How can a small helical protein grip a surface where greasy and charged side chains lie side by side? The site in question, on the chemotaxis protein CheW from Desulfobacterales, is built largely from strands and loops. It mixes valines and isoleucines with arginines and acids, so a binder must cover nonpolar groups without stranding charged ones.

Target sequence: MIQFVTFKIDDLLFGIDVLKVREINRVLEITEVQHSPAHIRGLVNLRGQVVTIFDMGIRLGLKQRSISEESHNIVLKREPVGLLVDAIGDVVQTDEDSIEQPPANASGIESDFMAGVVRQNDELILILSTDKILNDKTLTKPGNGKK

Starting binder, a 94-residue minibinder: RSTIDKLFDLMLEVAPEDEETVEDFAELVYEEGVDVDLVVFLFLRRLERNGLDEELERLIDEMKELVEDDEEYEDLYEMLDEFWDEYEERRRRQ

A model of the two together, with the target as the first chain:
């Protein structure tokens, strides 16, 4: 059995392995950084630790995220990186055998980041690989912009 | 009984119908080494998403009382405080 923290970006529901998550924060003050890759929204100070914030819209090939009261930062365990998302959903448990192969270009999302798809309660959950999200070498460079 | 056991007991007391979820979260902490603060946060979000405001308030109050004098759980106490403050502010602005 694998458990996923689910979250929203626009109308899409995503999941990441709960074992990869250190903590989740609701409201962050982000300091922008010049010359950073387009998907890096900025830095936050989390109890004295500097955490780099990825805009998960831009990271996945979608629009930049607008920060609202429902916005959350998912801080990962292995790297001091937080994933800025629109809202946190429920935790979902599934059998590994129930995880389907991702389609080649699901919903306009860069499939390079996907680890699978889960169907539950009439919902489609797009499972992402945190390792691929963190790995700059797996990204297509053209068109991500520079700051 | 350990402090972590008592935290899960409180979850069951405020939300007895969520026994399966509480057992899954306990498994994450005891068997997979997930930080109890994370599962507490996720459980509070679950209560908030379902509109269970009385349960949410009660759980925060009782968990804070449980750990308020325990240095090992200072981070949890601070997270509970921050969760409440942000929850209240969001509710007031709506």
């Amino acid at each position: 059995m694998i458990q996923f923290v689910t979250f929203k970006i626009d109308d899409l529901l995503f999941g990441i392995d709960v074992l990869k998550v250190r903590e989740i924060n609701r409201v962050l003050e982000i300091t922008e950084v010049q010359h950073s890759p387009a998907h890096i929204r900025g830095l936050v100070n989390l109890r004295g630790q500097v955490v780099t914030i990825f805009d998960m819209g831009i990271r996945l090939g979608l629009k930049q995220r607008s920060i609202s009261e429902e916005s959350h930062n998912i801080v990962l365990k292995r790297e001091p990186v937080g994933l800025l998302v629109d809202a946190i959903g429920d935790v979902v448990q599934t059998d590994e055998d129930s995880i389907e192969q991702p389609p080649a270009n699901a919903s306009g999302i860069e499939s390079d980041f996907m680890a699978g798809v889960v169907r539950q309660n009439d919902e489609l959950i797009l499972i992402l690989s945190t390792d691929k999200i963190l790995n700059d070498k797996t990204l297509t460079k053209p068109g991500n912009g520079k700051k | 009984r350990s402090t972590i056991d008592k935290l899960f007991d409180l979850m069951l007391e405020v939300a007895p119908e969520d026994e399966e979820t509480v057992e899954d979260f306990a498994e994450l902490v005891y068997e997979e080494g997930v930080d109890v603060d994370l599962v507490v946060f996720l459980f509070l979000r679950r209560l908030e998403r379902n509109g269970l405001d009385e349960e949410l308030e009660r759980l925060i109050d009782e968990m804070k009382e449980l750990v308020e004098d325990d240095e090992e759980y200072e981070d949890l106490y601070e997270m509970l405080d921050e969760f409440w403050d942000e929850y209240e502010e969001r509710r007031r602005r709506q």

Every structure and outcome here is computed, and no binding has been measured.

At the start, the binder's helices 2 and 3 lie across the target's nonpolar residues, while helices 3 and 5 meet its charges. Each mutant is made from the best design so far, the current lead, and compared with it. Mutations always refer to the binder.

What does Glu48Gln + Arg49Glu + Gln94Asn do to the starting design?

Prediction: Binding is predicted to be greatly impaired. The binder's Arg49, on helix 3, hydrogen-bonds to the backbone of target Ile88, rests against Gly89 and forms a salt bridge with Asp90. Glutamate keeps none of this and brings a negative charge toward an acid. That is the likeliest cause, since binder positions 48 and 94 make no lasting contact before or after.

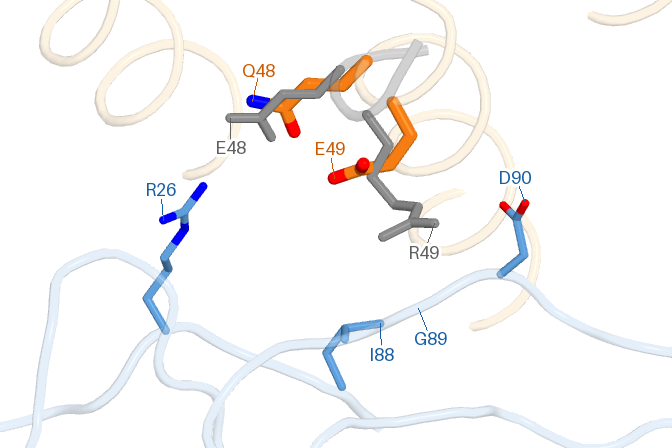
Arg49Glu and Glu48Gln near target Arg26, Ile88, Gly89 and Asp90, with old side chains gray, new ones orange and target residues blue. These views use one predicted model apiece and draw its polar contacts as dashes; a bond that most other predictions lack is treated as absent in the text.

How does Gly33Trp + Arg49His + Arg90His compare?

Prediction: This combination is predicted to impair binding. The binder's new loop residue Trp33 reaches target Leu19 and makes a backbone hydrogen bond to Lys77. However, the shorter His49 only leans on target Asp90, without arginine's salt bridge or hydrogen bond, and His90 scarcely reaches target Glu70. Binder Glu86 also loses its salt bridge to target Arg26. The polar losses probably outweigh the gains.

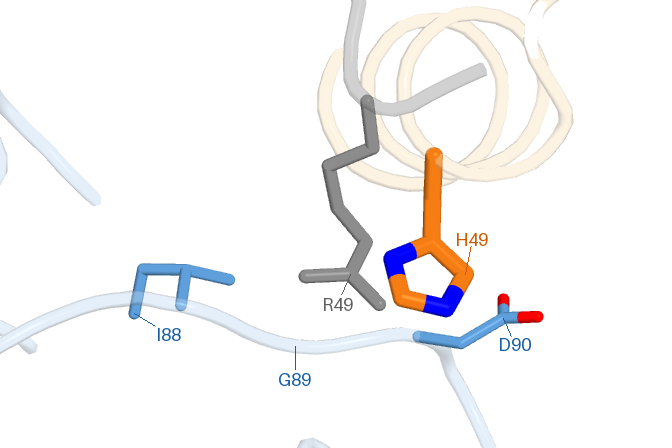
Arg49His beside target Ile88, Gly89 and Asp90.

What follows from Glu82Gln + Arg90Leu, both on helix 5?

Prediction: The pair is predicted to improve binding. Binder Arg90 holds a positive charge close to target Arg26, whereas leucine lies against Arg26 and Glu69, whose carbon chains can accommodate a nonpolar neighbor. Binder Arg46 also gains a salt bridge with target Asp90. Position 82 stays out of steady contact, so replacing repulsion with packing is a plausible explanation. This mutant becomes the current lead.

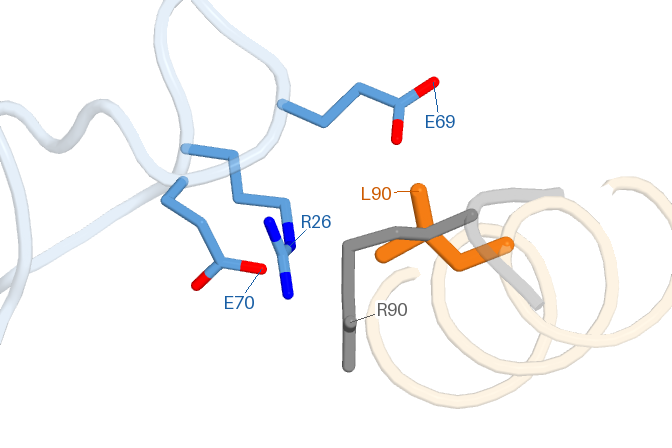
Arg90Leu with target Arg26, Glu69 and Glu70.

What is the effect of Leu28Arg + Glu48Ala?

Prediction: A severe impairment of binding is predicted, and no reliable complex emerges. In the current lead, Leu28 on helix 2 covers target Gln3 and Val18, and Glu48 pairs with target Arg26. A long cation may fit poorly at the first spot, and alanine cannot form a salt bridge at the second.

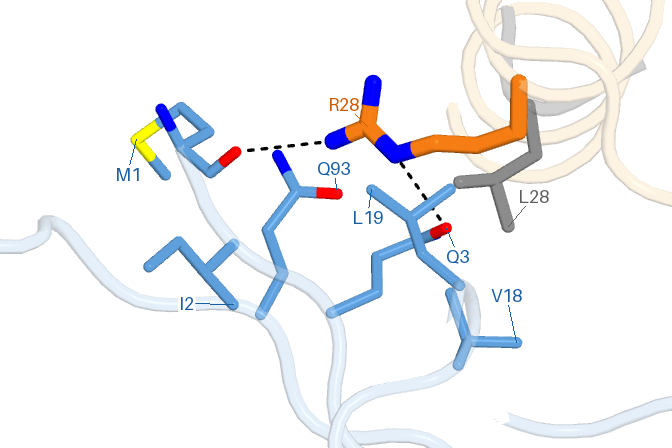
Leu28Arg among target Met1, Gln3, Val18, Leu19 and Gln93.

How does helix 2 respond to Asp24Glu + Phe25Trp?

Prediction: These mutations are predicted to impair binding. Glu24 gives up the backbone hydrogen bond that Asp24 makes with target Gln3. Trp25 keeps phenylalanine's contact with target Val91 and adds Asp90, but binder Glu32 leaves target Leu19 and binder Leu42 leaves Val91. The larger side chains may unsettle the surrounding fit.

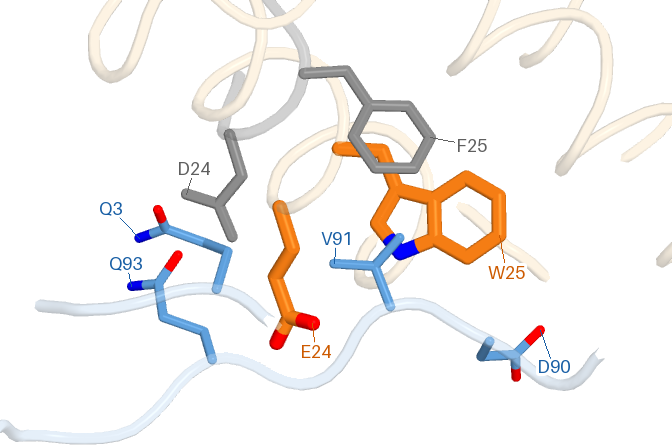
Phe25Trp and Asp24Glu near target Gln3, Asp90, Val91 and Gln93.

What happens with Glu32Gln + Arg49Tyr?

Prediction: Binding is predicted to be strongly impaired. Gln32 meets target Leu19 just as glutamate does. Tyr49 touches target Asp90 but carries no positive charge and lacks arginine's bond to the Ile88 backbone, and binder Asp24 loses its bond to target Gln3. As with glutamate and histidine, the loss of arginine's polar contacts is the main suspect.

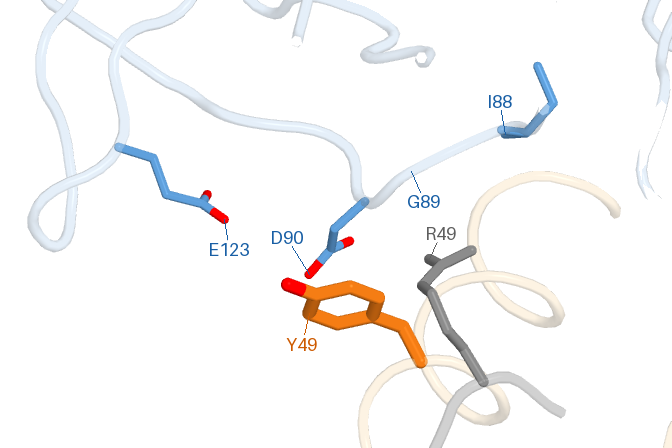
Arg49Tyr with target Ile88, Gly89, Asp90 and Glu123.

Where does Leu28Val + Arg46His + Glu86Tyr leave the design?

Prediction: The trio is predicted to impair binding greatly, with no dependable docking. It alters the binder's leucine over target Gln3 and Val18 and replaces two salt-bridging residues: Arg46, paired with target Asp90, and Glu86, paired with target Arg26. Weaker charge pairing may matter, but the mutations cannot be judged separately.

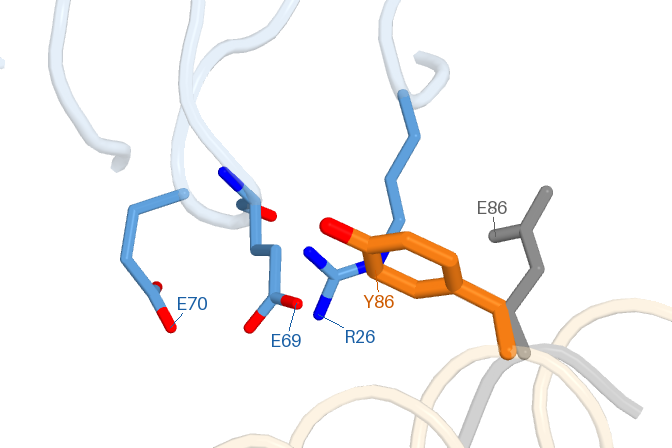
Glu86Tyr, laid onto the earlier design's pose, near target Arg26, Glu69 and Glu70.

What comes of Glu27Arg + Trp84Lys?

Prediction: A large impairment of binding is predicted. Neither position holds the target steadily before or after, so direct contacts do not explain it. The binder shifts, and its Asp24 loses the backbone bond to target Gln3. One possibility is that Trp84 supports the binder's own fold.

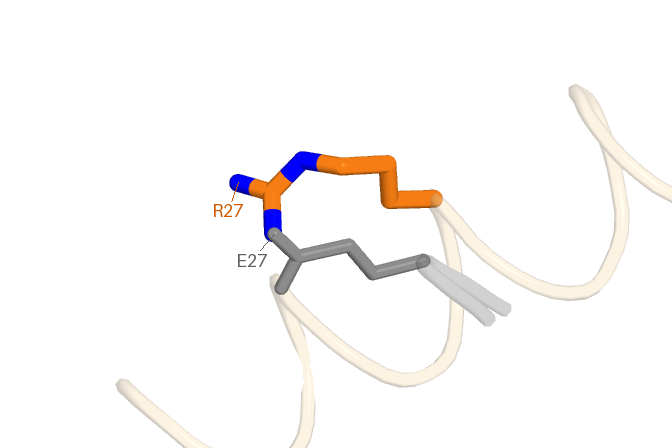
Glu27Arg, with the old binder laid onto the new pose and no target residue close enough to draw.

How does Asp24Asn + Arg46Lys fare?

Prediction: It is predicted to improve binding. Asn24 retains the backbone hydrogen bond to target Gln3, and Lys46, on helix 3, retains the salt bridge with target Asp90. Each substitution preserves the chemistry its contact needs, but the unchanged contacts do not explain the gain. Both mutations join the current lead.

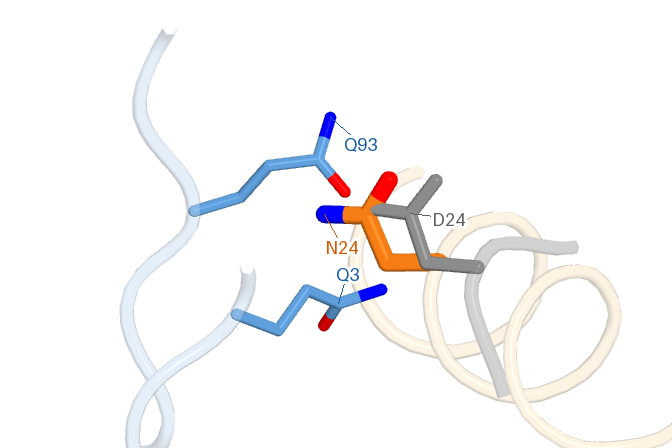
Asp24Asn beside target Gln3 and Gln93.

What does Glu27Ile + Leu38Lys change?

Prediction: Binding is predicted to be severely impaired, and the binder finds no convincing placement. Its Glu27 only grazes target Gln93, but Leu38 on helix 3 sits against target Val21, Glu23 and Ile24. Despite the nearby acid, burying lysine's charge in this mostly nonpolar patch is probably costly.

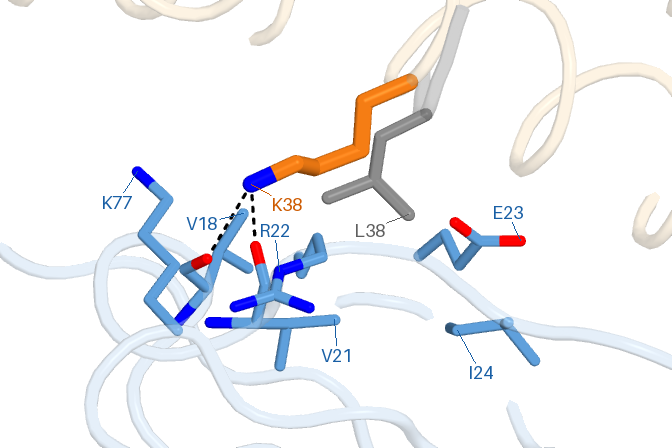
Leu38Lys near target Val18, Val21, Arg22, Glu23, Ile24 and Lys77.

What is the result of Phe25Ile + Glu32Ser + Glu86Met?

Prediction: Together they are predicted to impair binding greatly. Ile25 loses the aromatic ring's contact with target Val91, and Ser32 only brushes target Leu19, though Met86 still lies against target Arg26. Binder Leu42 also comes off Val91, and Asn24 loses its bond to target Gln3. The smaller side chains seem to loosen helix 2.

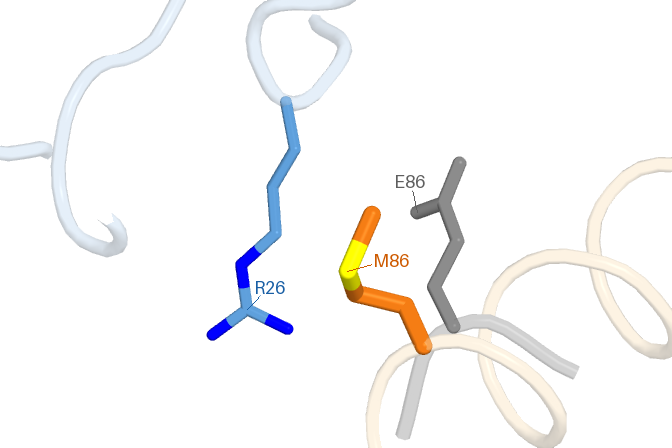
Glu86Met beside target Arg26.

How does Leu28Ser + Leu38Ile + Glu86Asp perform?

Prediction: An improvement in binding is predicted. Ser28 replaces packing on target Gln3 and Val18 with a hydrogen bond to Gln3. Ile38 keeps target Val21 and trades Glu23 and Ile24 for Val18, while Asp86 touches the target's Leu28 as well as Arg26.

The binder also shifts: its Leu42 moves from target Val91 to Ile88, Glu32 moves from target Leu19 to Gln3, Glu78 reaches target Arg47, and Asn24 releases target Gln3. The gain may belong to this whole arrangement, and all three mutations enter the current lead.

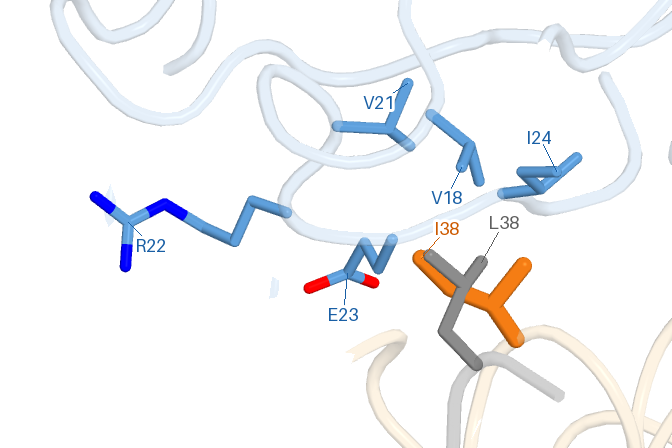
Leu38Ile with target Val18, Val21, Arg22, Glu23 and Ile24.

What does helix 5 make of Glu78Ile + Leu90Phe?

Prediction: The change is predicted to impair binding. Ile78 still touches target Arg47 but cannot keep the salt bridge. Phe90 retains only Glu69 of leucine's target partners, Leu28 and Glu69, and binder Asp86 and Glu89 also leave the target's Leu28. Lost charge pairing and an ill-fitting ring could both contribute.

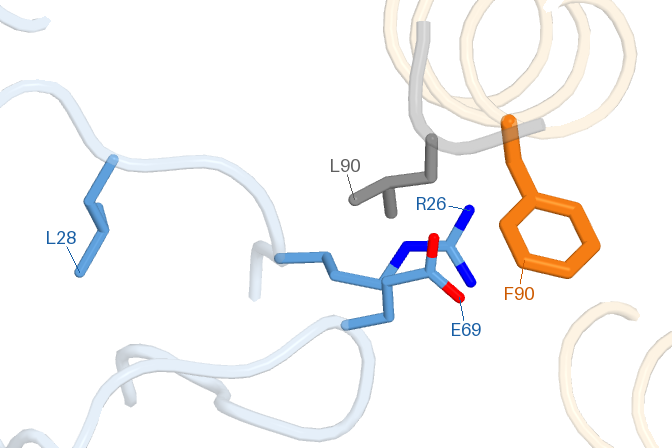
Leu90Phe near target Arg26, Leu28 and Glu69.

What happens with Glu27Val + Phe83Met?

Prediction: Binding is predicted to be heavily impaired. Val27, like glutamate, hardly touches the target, and Met83 loses only a faint contact with target Arg26. Yet binder Arg45 and Asp86 both stop packing against Arg26. The effect may be indirect, with Phe83 helping to position the binder's helices.

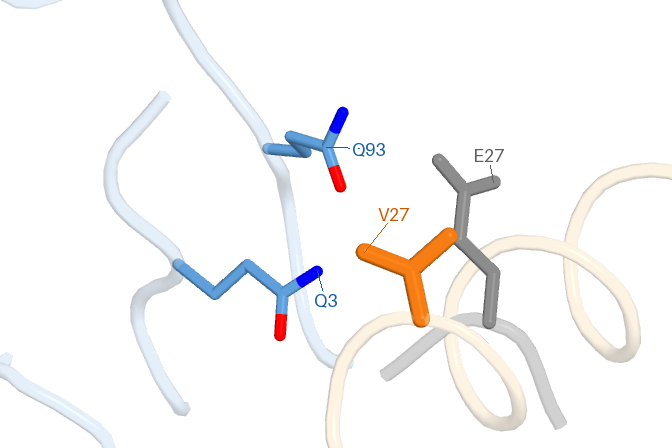
Glu27Val near target Gln3 and Gln93.

How does Val34Leu + Phe41Gln + Arg93Val turn out?

Prediction: This mutant is predicted to impair binding sharply. Phe41, on helix 3, spans target Ile24, Asn25 and His72. Glutamine touches only Ile24, although it hydrogen-bonds to that backbone. Leu34 adds target Leu19 to its Val18 contact, and Val93 loses a marginal touch on the target's Leu28. The binder shifts, its Ile38 leaving target Val18 and its Leu42 leaving target Ile88. A hydrogen bond is probably poor compensation for the ring's broad surface.

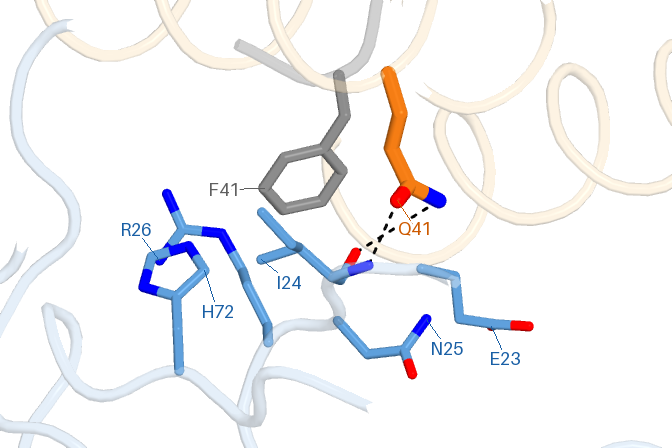
Phe41Gln among target Glu23, Ile24, Asn25, Arg26 and His72.

What is the effect of Ser28Leu + Glu78Asp?

Prediction: These substitutions are predicted to impair binding. The restored leucine touches target Gln3 and Val91 but gives up serine's hydrogen bond, while binder Phe25 loses target Val91 and Leu42 loses target Ile88. Asp78 keeps its charge yet scarcely reaches target Arg47, suggesting that the salt bridge needs glutamate's length.

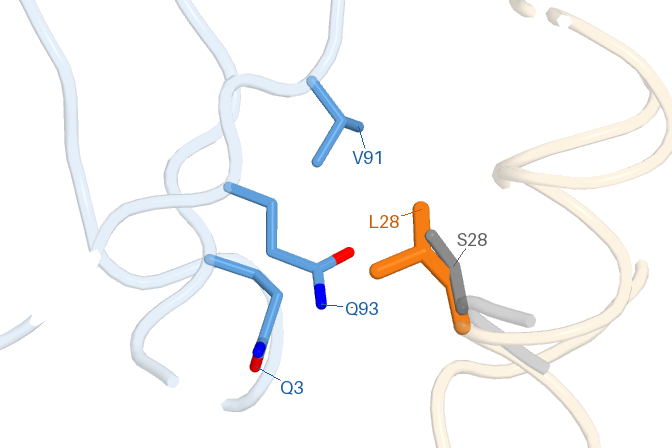
Ser28Leu beside target Gln3, Val91 and Gln93.

What follows from Glu32Trp + Leu90Asn?

Prediction: The pair is predicted to impair binding greatly. Trp32 keeps the contact with target Gln3, adds Met1 and hydrogen-bonds to Gln93. Polar Asn90, however, only skims target Arg26 and Glu69, and the binder's positions 86, 89 and 90 all lose the target's Leu28. Weaker packing along helix 5 may outweigh what tryptophan adds.

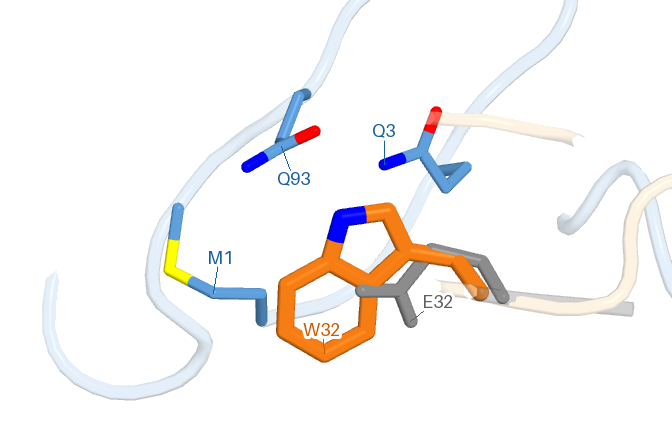
Glu32Trp with target Met1, Gln3 and Gln93.

How does helix 3 respond to Phe41Pro + Leu42Gln?

Prediction: Binding is predicted to be drastically impaired, with no trustworthy complex. Proline removes the ring that covers target Ile24, Asn25 and His72, and it tends to disrupt helices. Glutamine replaces the leucine lying on target Ile88 and Asp90 with a polar group. Either could undermine the center of the interface.

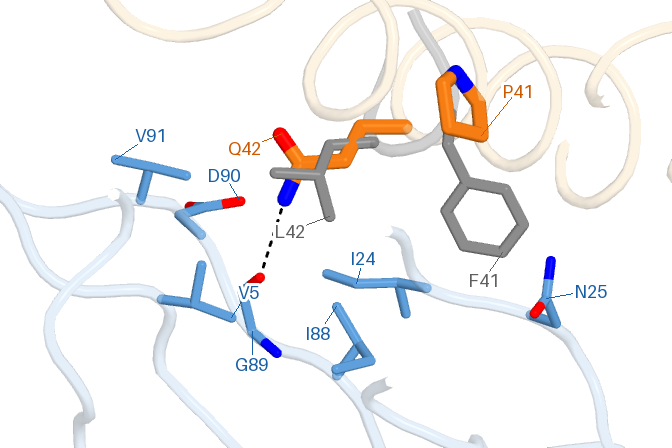
Leu42Gln and Phe41Pro near target Val5, Ile24, Asn25, Ile88, Gly89, Asp90 and Val91.

The best design overall carries Asp24Asn + Leu28Ser + Leu38Ile + Arg46Lys + Glu82Gln + Glu86Asp + Arg90Leu. Its interface is modelled with confidence, and it is predicted to bind far better than the starting design.

Final binder: RSTIDKLFDLMLEVAPEDEETVENFAESVYEEGVDVDIVVFLFLRKLERNGLDEELERLIDEMKELVEDDEEYEDLYEMLDQFWDDYEELRRRQ

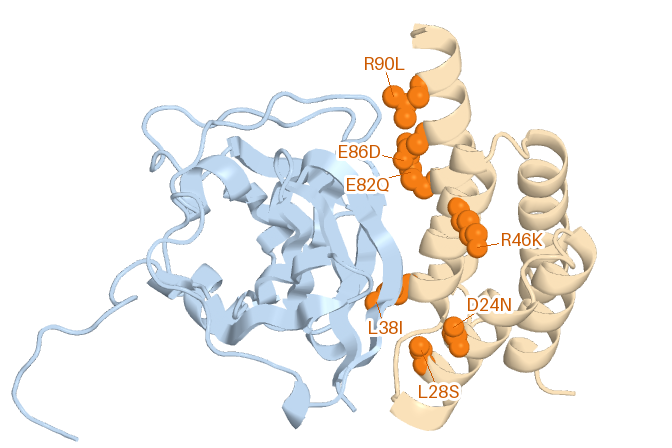
The whole final complex, with the target pale blue, the binder pale orange and side chains that differ from the start as orange spheres.

What, then, does this target want? Because mutations came in groups, each preference is an inference. The predictions favor a nonpolar center, with binder Phe25 on target Val91, Ile38 on Val18 and Val21, Phe41 across Ile24, Asn25 and His72, and Leu42 on Ile88. On helix 5, they favor a medium-sized aliphatic residue at position 90, against the target's Leu28 and Glu69.

Around that center, they favor polar groups with suitable reach. Binder Arg49 bonds to the target's Ile88 backbone, Arg45 pairs with target Glu70, Glu48 with target Arg26, and Glu78 with target Arg47. In the final pose, a small hydrogen-bonding residue at binder position 28 suits target Gln3.

The predictions argue against replacing the binder's Arg49, putting positive charges at 28, 38 or 90, or placing polar or helix-breaking residues at 41 and 42. They also counsel caution with its Glu27, Phe83 and Trp84, which hardly touch the target yet were changed only in mutants that fared much worse.